The target is a transcriptional antiterminator from Veronia, or possibly one domain of it.

Target sequence: MISRDAYKYFEISCQHYLEIDVLLKNGEEVRGFANEIRLIDIMGENREFLVLRQPGMSIDIDLDDVYAMNAATENAHFSYVKIAGKNAAIPYNEKNCAREVKR

Starting antibody Fv, with heavy-chain and light-chain residues each numbered sequentially: VH: QVHLVQSGAEVKEPGSSVTVSCKASGGSFHFYSISWVRQAPGQGLEWMGGIQAVLERTTSAQRFQGRVTFTADESTTTVYMDLSSLRSDDTAVYYCARARNRLISSRGRKRSVYFDSWGQGTLVTVSS VL: EIVMTQSPATLSLSSGERATLSCRASRSISSLVAWYQQKPGQAPRLLIYDASNRATGFSARFAGSGSGTEFTLTISSLQSEDSAIYYCQQGYSYPPITFGQGTKVEIK

Structure prediction before any mutation:
Amino acid sequence: MISRDAYKYFEISCQHYLEIDVLLKNGEEVRGFANEIRLIDIMGENREFLVLRQPGMSIDIDLDDVYAMNAATENAHFSYVKIAGKNAAIPYNEKNCAREVKR
Amino acid sequence: QVHLVQSGAEVKEPGSSVTVSCKASGGSFHFYSISWVRQAPGQGLEWMGGIQAVLERTTSAQRFQGRVTFTADESTTTVYMDLSSLRSDDTAVYYCARARNRLISSRGRKRSVYFDSWGQGTLVTVSS
Amino acid sequence: EIVMTQSPATLSLSSGERATLSCRASRSISSLVAWYQQKPGQAPRLLIYDASNRATGFSARFAGSGSGTEFTLTISSLQSEDSAIYYCQQGYSYPPITFGQGTKVEIK
Repeated sequence: MISRDAYKYFEISCQHYLEIDVLLKNGEEVRGFANEIRLIDIMGENREFLVLRQPGMSIDIDLDDVYAMNAATENAHFSYVKIAGKNAAIPYNEKNCAREVKR
Repeated sequence: QVHLVQSGAEVKEPGSSVTVSCKASGGSFHFYSISWVRQAPGQGLEWMGGIQAVLERTTSAQRFQGRVTFTADESTTTVYMDLSSLRSDDTAVYYCARARNRLISSRGRKRSVYFDSWGQGTLVTVSS
Repeated sequence: EIVMTQSPATLSLSSGERATLSCRASRSISSLVAWYQQKPGQAPRLLIYDASNRATGFSARFAGSGSGTEFTLTISSLQSEDSAIYYCQQGYSYPPITFGQGTKVEIK
């Protein structure tokens, strides 16, 4: 269940062709360039998929499987954002989770 | 680069418990999956299980069933392994390692895990 | 559970020689093997992932290959700092994630 506010981060990622890390609800991760959001009819329901581009291939990710995204491309919108769960749709750009030490 | 720093060596009596900490720095802790791998003296590597930090989703090897617990503290960017009912054959160096738990192909759900950063290790000695 | 079997147990070679380490999986793991280098008193260090992708910080002398059930790590022109134990690892089918028993490489 994706809020309108959380959904916009998929749109931003695609609009700017961001390279992102996606954390899935099952704990798996996938990295790629956010290419587009694609509608696919599955059993009479329209489901939305994020198409991530990788070298030589693409991976389709059901938006409902996404827990969080981390932006590898520096941008004005987010460095980290949860899509699901507590505090979803609150980006970490200004929050000191970036207190992580520079190397 | 991710750096993992573990708590110091422990000497324990049989039947007791140990908690080993693994503090992460560098990169985004929210995305860390941390596994625990142990190595008995002169032996190879044995995976024990792990945790995805922000989800607190855990997996463990069957042989540690009921004895191992993994937890995470986001505020300190630290994960913990708690091993109970210690026996002499639990004497080992315990490593935490950042797991890259990757989805390789959505068709067929092909997956892969490898460990791209390792803590320095924590020797746990269980006296006989 | 997928068993990873390495050979030989020990490989003793002169500096400059070519080392070839073998790893066999009990079932196909596609190309999804990792290799680690472990020196005495140190943690393992990722060397190769996905059979052939070399990790940052390792020289081109290290090359990995293979798919299915048979995998090879090659060290061209062996150097003294390459003396270590090398482990292969699968994370394709788990739990459990499993490692080979190791191949010790030593310089004569």

Every structure here, and every gain, loss or tie in affinity, is a computed estimate rather than a measurement.

## Variant 1

Heavy-chain Ser28 in CDR-H1 grazes target Asn70 and Tyr80, Gln52 in CDR-H2 rests on target Leu23, and Arg100 in CDR-H3 forms a salt bridge with target Glu29. What does Ser28Arg/Gln52His/Arg100Tyr do?

Result: Predicted affinity is lower, so the starting design remains the baseline. Tyr100 touches Glu29 but cannot pair charges with it. New salt bridges, from heavy-chain Arg28 to target Asp21 and heavy-chain Arg98 to Glu29, apparently do not compensate.

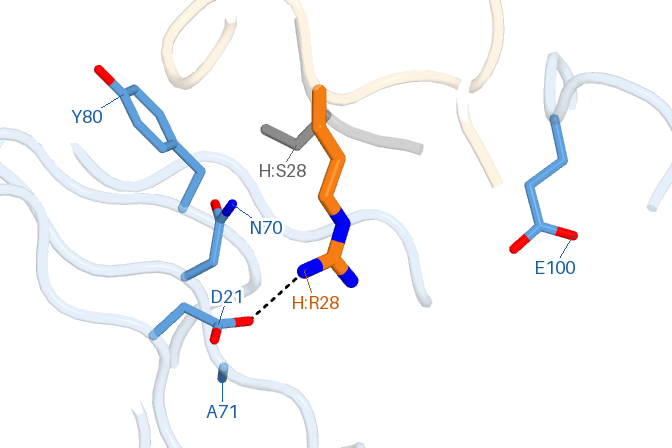
Heavy-chain Ser28Arg near target Asp21, Asn70 and Tyr80, with the old side chain gray, the new one orange and target residues blue. Only one of the repeated predictions is pictured each time, with dashes for its possible hydrogen bonds; the text follows the consensus of the predictions, so the two can differ.

## Variant 2

Heavy-chain Ser28 skims the target, Ala53 has no steady contact, and Ile104 brushes target Met57 and Ile59. How does Ser28Asn/Ala53Val/Ile104Leu fare?

Result: Predicted affinity is higher, and this becomes the baseline. Asn28 hydrogen-bonds to target Asn70 and nestles against Tyr80 and Asn96, while heavy-chain Ser106 gains a hydrogen bond to the target's Asp60 backbone. The amide's extra reach plausibly helps, though no change is tested alone.

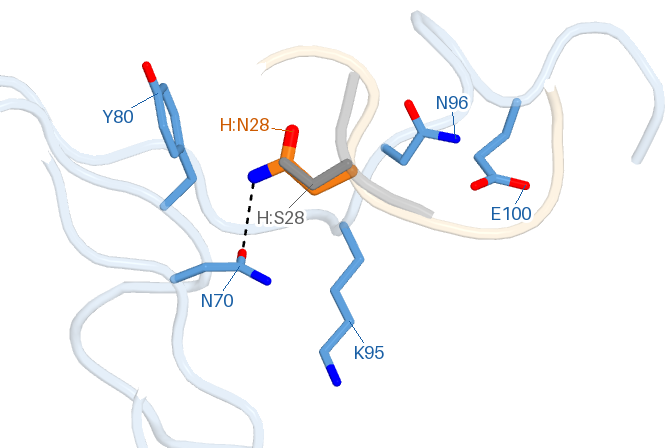
Heavy-chain Ser28Asn near target Asn70, Tyr80 and Asn96.

## Variant 3

Heavy-chain Phe31 covers a broad target patch including Asp21, Leu23, Ala68 and Tyr80, while Ala99 and Leu104 make only glancing contact. What follows from Phe31Arg/Ala99Asn/Leu104Ile?

Result: Predicted affinity is much lower, with no reliable pose. Burying arginine's charge on this partly hydrophobic patch may be costly.

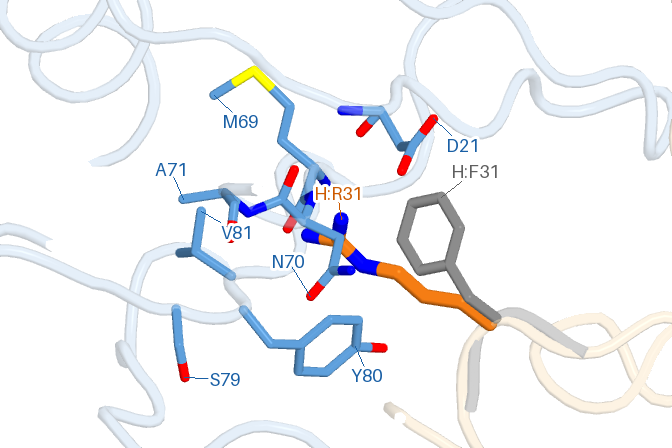
Heavy-chain Phe31Arg, laid onto the baseline pose, near target Asp21, Asn70 and Tyr80.

## Variant 4

Heavy-chain Tyr32 has no steady contact, Leu55 meets target Leu23, Lys25 and Tyr67, and Asn101 lies along target Gly27 to Glu29. What about Tyr32Pro/Leu55Ile/Asn101Asp?

Result: The model gives far lower affinity. Ile55 keeps only Tyr67, and Asp101 puts a negative charge beside target Glu28, probably causing repulsion. Heavy-chain Arg100 also loses its salt bridge.

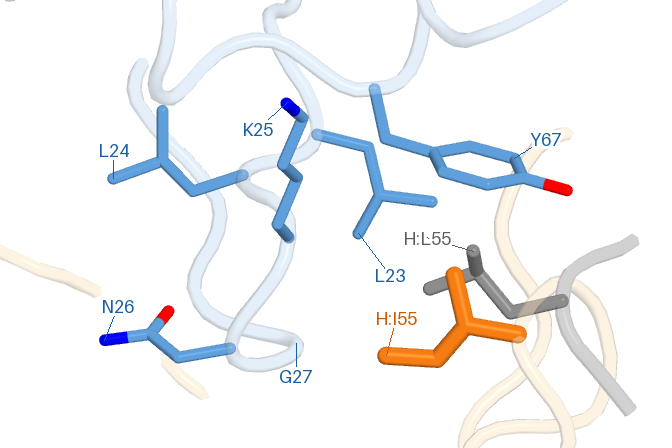
Heavy-chain Leu55Ile near target Leu23, Lys25 and Tyr67.

## Variant 5

Heavy-chain Ser33 grazes target Gly27, Asn101 hydrogen-bonds to that glycine's backbone, and Arg111 pairs with target Glu28. Where does Ser33Ala/Asn101Tyr/Arg111Thr land?

Result: Predicted affinity is essentially unchanged, and the baseline stays. Tyr101 keeps the backbone pairing with target Glu29, which needs no particular side chain, and Thr111 hydrogen-bonds to Glu28. That salt bridge seems replaceable here.

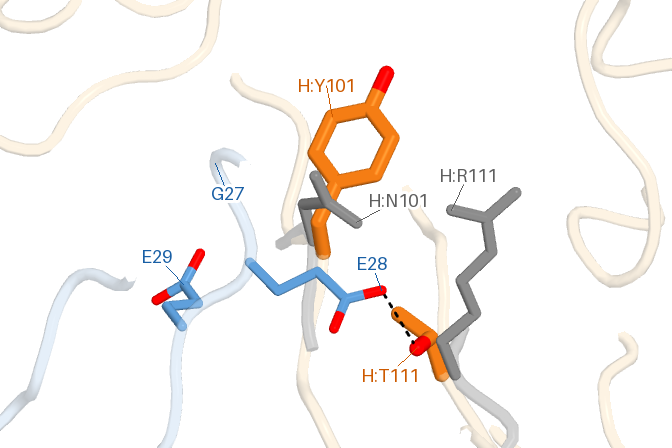
Heavy-chain Asn101Tyr/Arg111Thr near target Gly27, Glu28 and Glu29.

## Variant 6

Heavy-chain Gln52 and Leu55 both touch target Leu23, and Ser106 bonds to the target's Asp60 backbone. What happens with Gln52Met/Leu55Val/Ser106Arg?

Result: Predicted affinity is much lower. The pose shifts, Met52 moves to target Gly27, and Arg106 finds no steady partner. Val55 only skims the surface, suggesting that a shorter, beta-branched side chain cannot fill leucine's place.

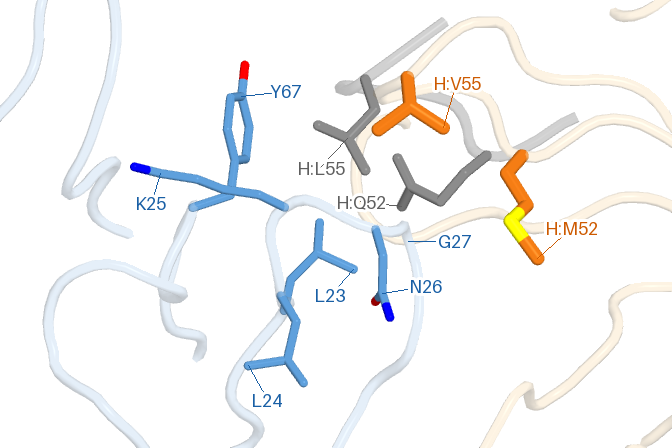
Heavy-chain Leu55Val/Gln52Met near target Leu23, Gly27 and Tyr67.

## Variant 7

Heavy-chain Asn28 bonds to target Asn70, Arg102 brushes target Glu29, and Arg111 pairs with target Glu28. How does Asn28Phe/Arg102Lys/Arg111Tyr compare?

Result: Computed affinity is far lower, and the complex cannot be modelled confidently. Phenylalanine cannot make the amide's hydrogen bond, which may contribute.

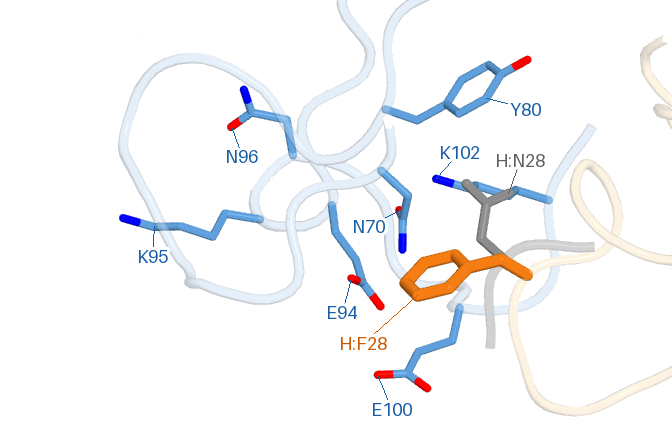
Heavy-chain Asn28Phe near target Asn70, Tyr80 and Asn96.

## Variant 8

Heavy-chain Gly27 grazes target Lys95 and Asn96, Asn28 bonds to target Asn70, and Ala99 brushes target Glu29. What does Gly27Ser/Asn28Tyr/Ala99Val bring?

Result: It brings lower predicted affinity. Tyr28 gains a backbone hydrogen bond with target Glu94, but its bond to Asn70 goes, as does the one from heavy-chain Ser106 to target Asp60. Those losses probably outweigh the gain.

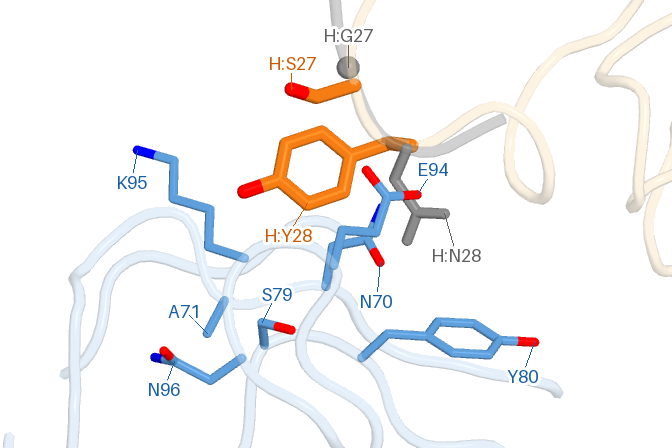
Heavy-chain Asn28Tyr/Gly27Ser near target Asn70, Tyr80 and Glu94.

## Variant 9

Heavy-chain Val54 leans on target Tyr67, Arg102 lightly touches target Glu29, and Arg111 pairs with target Glu28. What comes of Val54Tyr/Arg102Ile/Arg111His?

Result: Predicted affinity is much lower, and no dependable pose emerges. Tyrosine may crowd the space beside Tyr67, and removing both arginines could weaken attraction to the glutamates.

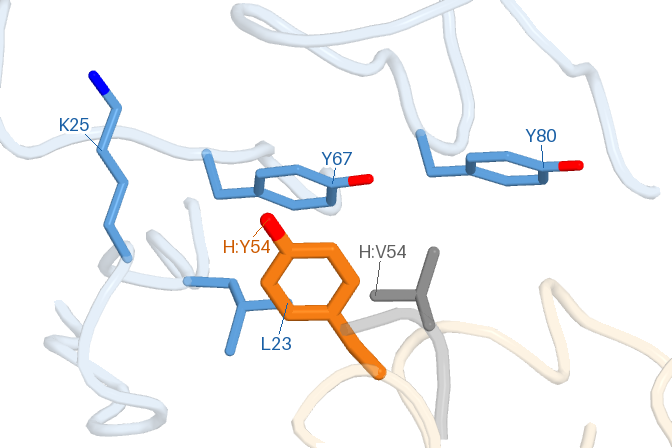
Heavy-chain Val54Tyr near target Leu23, Tyr67 and Tyr80.

## Variant 10

Heavy-chain Phe29 makes a backbone hydrogen bond with target Asn96, Tyr32 has no steady partner, and Ser105 skims target Ile59. How does Phe29His/Tyr32Phe/Ser105Leu do?

Result: Modelled affinity is far lower, with an uncertain pose. The contacts do not explain this. Position 29 often anchors CDR-H1 in the antibody's core, so polar histidine might unsettle the loop.

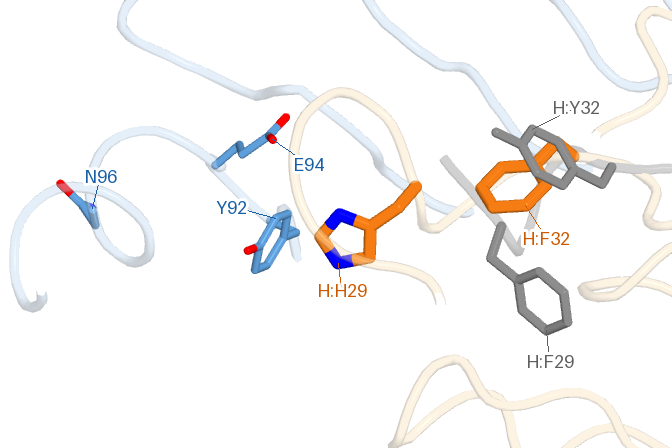
Heavy-chain Phe29His/Tyr32Phe near target Tyr92, Glu94 and Asn96.

## Variant 11

Heavy-chain Asn28 bonds to target Asn70, Arg57 to the target's Asn26 backbone, and Leu103 lies along target Glu28 and Glu29. What is the effect of Asn28Ser/Arg57Ile/Leu103Val?

Result: Predicted affinity is much lower. Ser28 keeps the hydrogen bond but loses the packing, and nonpolar Ile57 no longer bonds to Asn26. Val103 adds contact with target Val30, but heavy-chain Arg100 now sits near target Arg31, a likely repulsion.

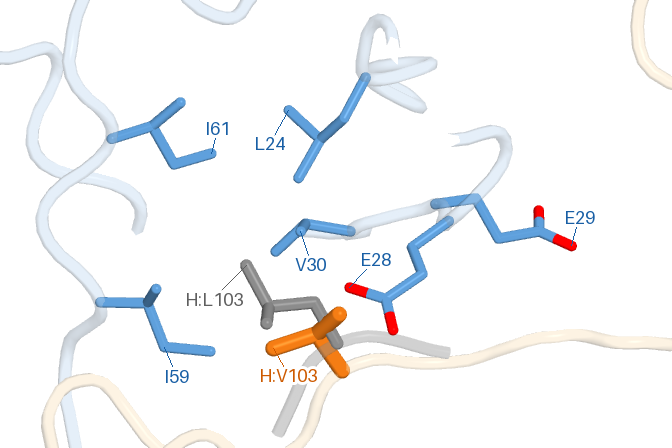
Heavy-chain Leu103Val near target Glu28, Glu29 and Val30.

## Variant 12

Heavy-chain Arg100 and Arg111 form salt bridges with target Glu29 and Glu28 respectively, while Leu104 grazes target Met57 and Ile59. What does Arg100Lys/Leu104Ile/Arg111Thr do?

Result: Far lower affinity is predicted. Lys100 keeps its salt bridge, while Thr111 touches Glu28 without the hydrogen bond seen in variant 5. The contacts hardly explain so large a drop, though arginine's broader charged group may matter at 100.

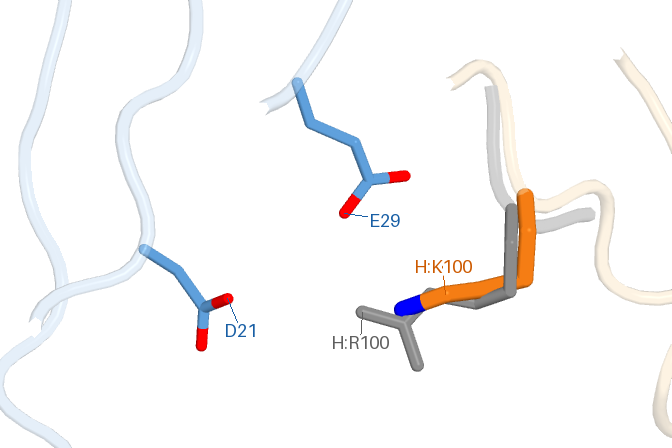
Heavy-chain Arg100Lys near target Asp21 and Glu29.

## Variant 13

Heavy-chain Phe31 covers the target patch around Leu23 and Tyr80, Ser33 grazes target Gly27, and Phe115 in CDR-H3 has no steady contact. How does Phe31Met/Ser33Ala/Phe115Ile fare?

Result: Predicted affinity is higher, making this the baseline. Met31 keeps target Asp21, Leu23, Asn70 and Tyr80 but releases Val22, Ala68 and Met69, while heavy-chain Val54 gains target Lys82. Flexible methionine may settle more comfortably, or the other changes may help indirectly.

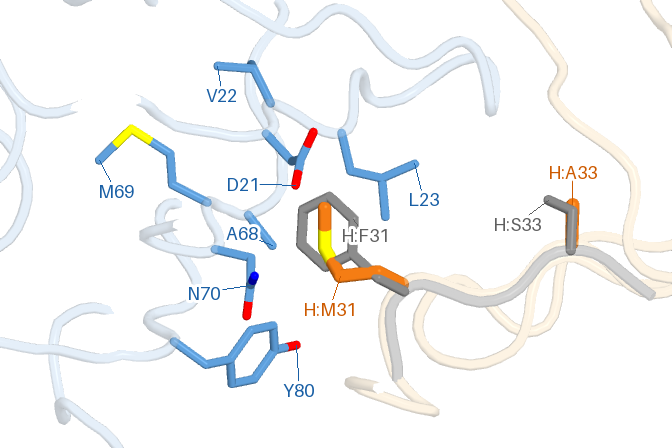
Heavy-chain Phe31Met/Ser33Ala near target Asp21, Leu23, Asn70 and Tyr80.

## Variant 14

Heavy-chain Ser105 brushes target Ile59, Ser106 bonds to the target's Asp60 backbone, and Arg111 pairs with target Glu28. What about Ser105Gly/Ser106Asp/Arg111Leu?

Result: Computed affinity is lower. Asp106 loses contact, perhaps repelled by Asp60, although heavy-chain Arg109 takes over the backbone bond. Leu111 touches Glu28 but offers it no polar partner.

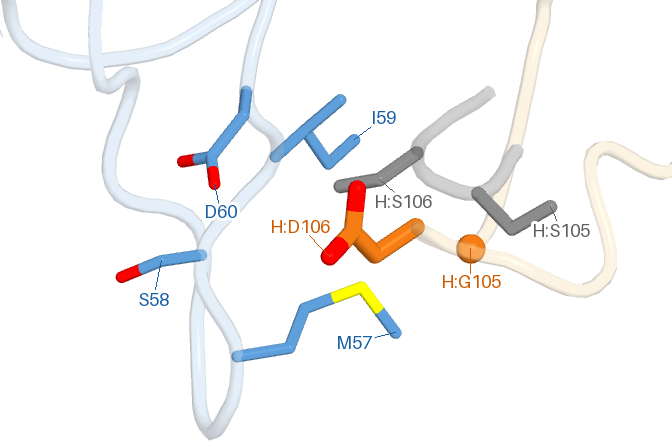
Heavy-chain Ser106Asp/Ser105Gly near target Met57, Ile59 and Asp60.

## Variant 15

Heavy-chain Arg100, Leu103 and Arg111 together hold target Glu28 and Glu29. What follows from Arg100Ser/Leu103Val/Arg111Leu?

Result: Predicted affinity is much lower, without a trustworthy pose. Removing both arginines probably leaves this acidic strand short of complementary charge.

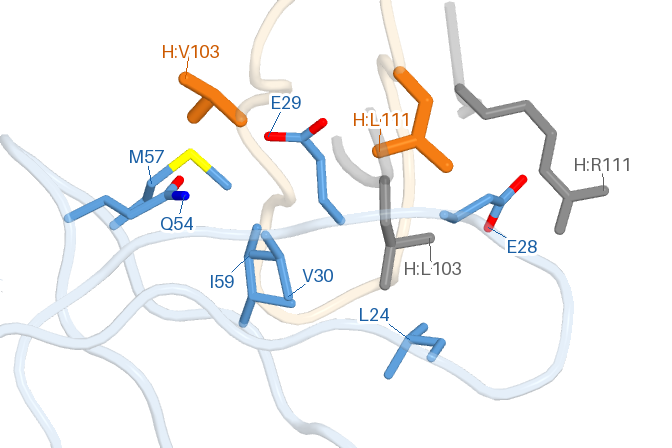
Heavy-chain Leu103Val/Arg111Leu, laid onto the baseline pose, near target Glu28, Glu29 and Val30.

## Variant 16

Heavy-chain Val54 rests on target Tyr67 and Lys82, while Leu104 and Arg107 skim the target around Ile59 and Asp60. How does Val54Leu/Leu104Phe/Arg107Tyr compare?

Result: The prediction is for far lower affinity. Leu54 additionally reaches target Leu23, but heavy-chain Arg57 and Ser106 lose their hydrogen bonds to the target backbone. Added bulk may nudge both loops out of place.

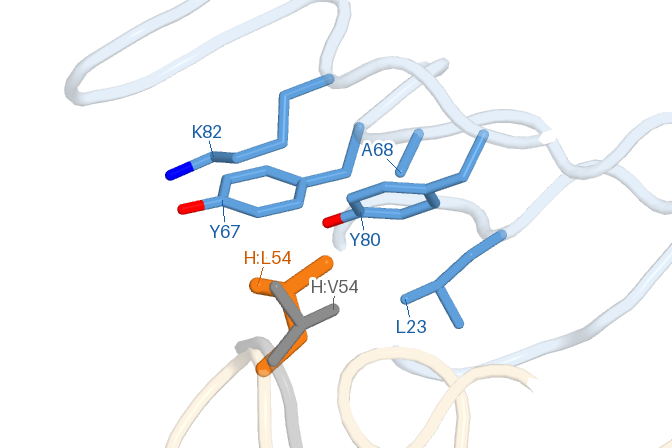
Heavy-chain Val54Leu near target Leu23, Tyr67 and Lys82.

## Variant 17

Heavy-chain Gln52 touches target Leu23, Arg102 grazes target Glu29, and Leu103 lies against target Glu28. What happens with Gln52His/Arg102Lys/Leu103Phe?

Result: Predicted affinity is much lower. Phe103 spreads onto target Leu24, Val30, Ile59 and Ile61, yet heavy-chain Asn101 loses its bond to target Gly27, and CDR-H2 loses packing at target Lys25 and Asn26. The ring may gain its contacts at its neighbours' expense.

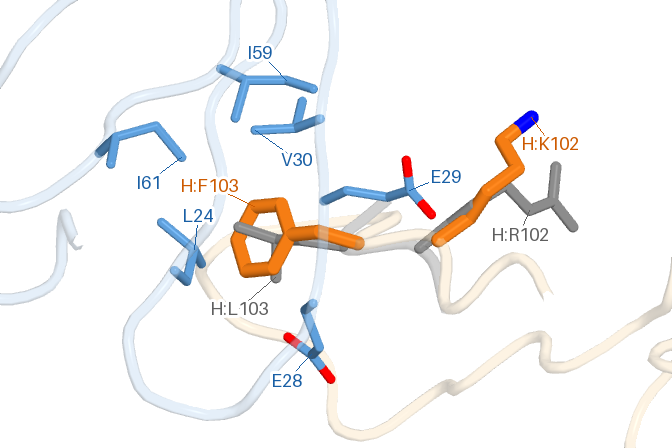
Heavy-chain Leu103Phe/Arg102Lys near target Leu24, Val30, Ile59 and Ile61.

## What the predictions favor

The best design is variant 13, carrying heavy-chain Ser28Asn/Phe31Met/Ser33Ala/Ala53Val/Ile104Leu/Phe115Ile. Its modelled interface is confident, and its predicted affinity is much higher than the starting design's.

Final sequence: VH: QVHLVQSGAEVKEPGSSVTVSCKASGGNFHMYAISWVRQAPGQGLEWMGGIQVVLERTTSAQRFQGRVTFTADESTTTVYMDLSSLRSDDTAVYYCARARNRLLSSRGRKRSVYIDSWGQGTLVTVSS VL: EIVMTQSPATLSLSSGERATLSCRASRSISSLVAWYQQKPGQAPRLLIYDASNRATGFSARFAGSGSGTEFTLTISSLQSEDSAIYYCQQGYSYPPITFGQGTKVEIK

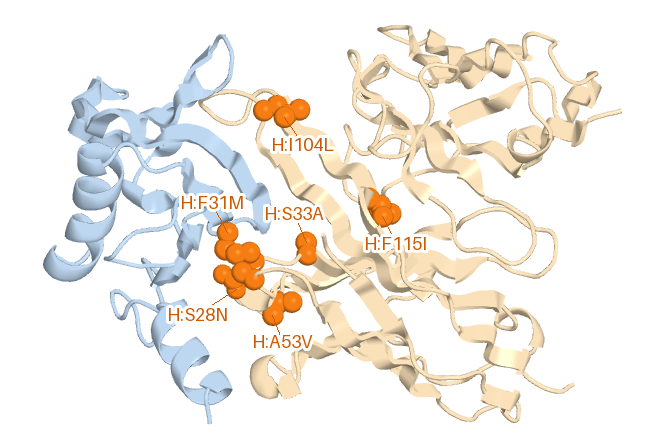
The final complex, with the target pale blue, the binder pale orange and side chains that differ from the start as orange spheres.

Heavy-chain loops carry the interface, and because changes come in groups, each preference is an inference. In CDR-H1, the predictions favor a small amide at 28 for target Asn70, and methionine or phenylalanine at 31 against target Leu23 and Tyr80. In CDR-H2, they favor Gln52 at target Leu23, compact Val54 and longer Leu55 around target Tyr67, and Arg57 bonding to the target's Asn26 backbone.

In CDR-H3, they favor backbone pairing from 101 and 103 to target Glu29, with an uncharged residue at 101 and leucine at 103. Arg100 suits Glu29, arginine or sometimes threonine at 111 suits target Glu28, and Ser106 suits the target's Asp60 backbone.

The predictions argue against acidic side chains beside the target's Glu28 or Asp60, and on the heavy chain against arginine at 31, aromatic rings at 28, extra bulk at 54 and beta-branching at 55. A larger contact area alone does not mean higher predicted affinity, especially when existing hydrogen bonds are lost.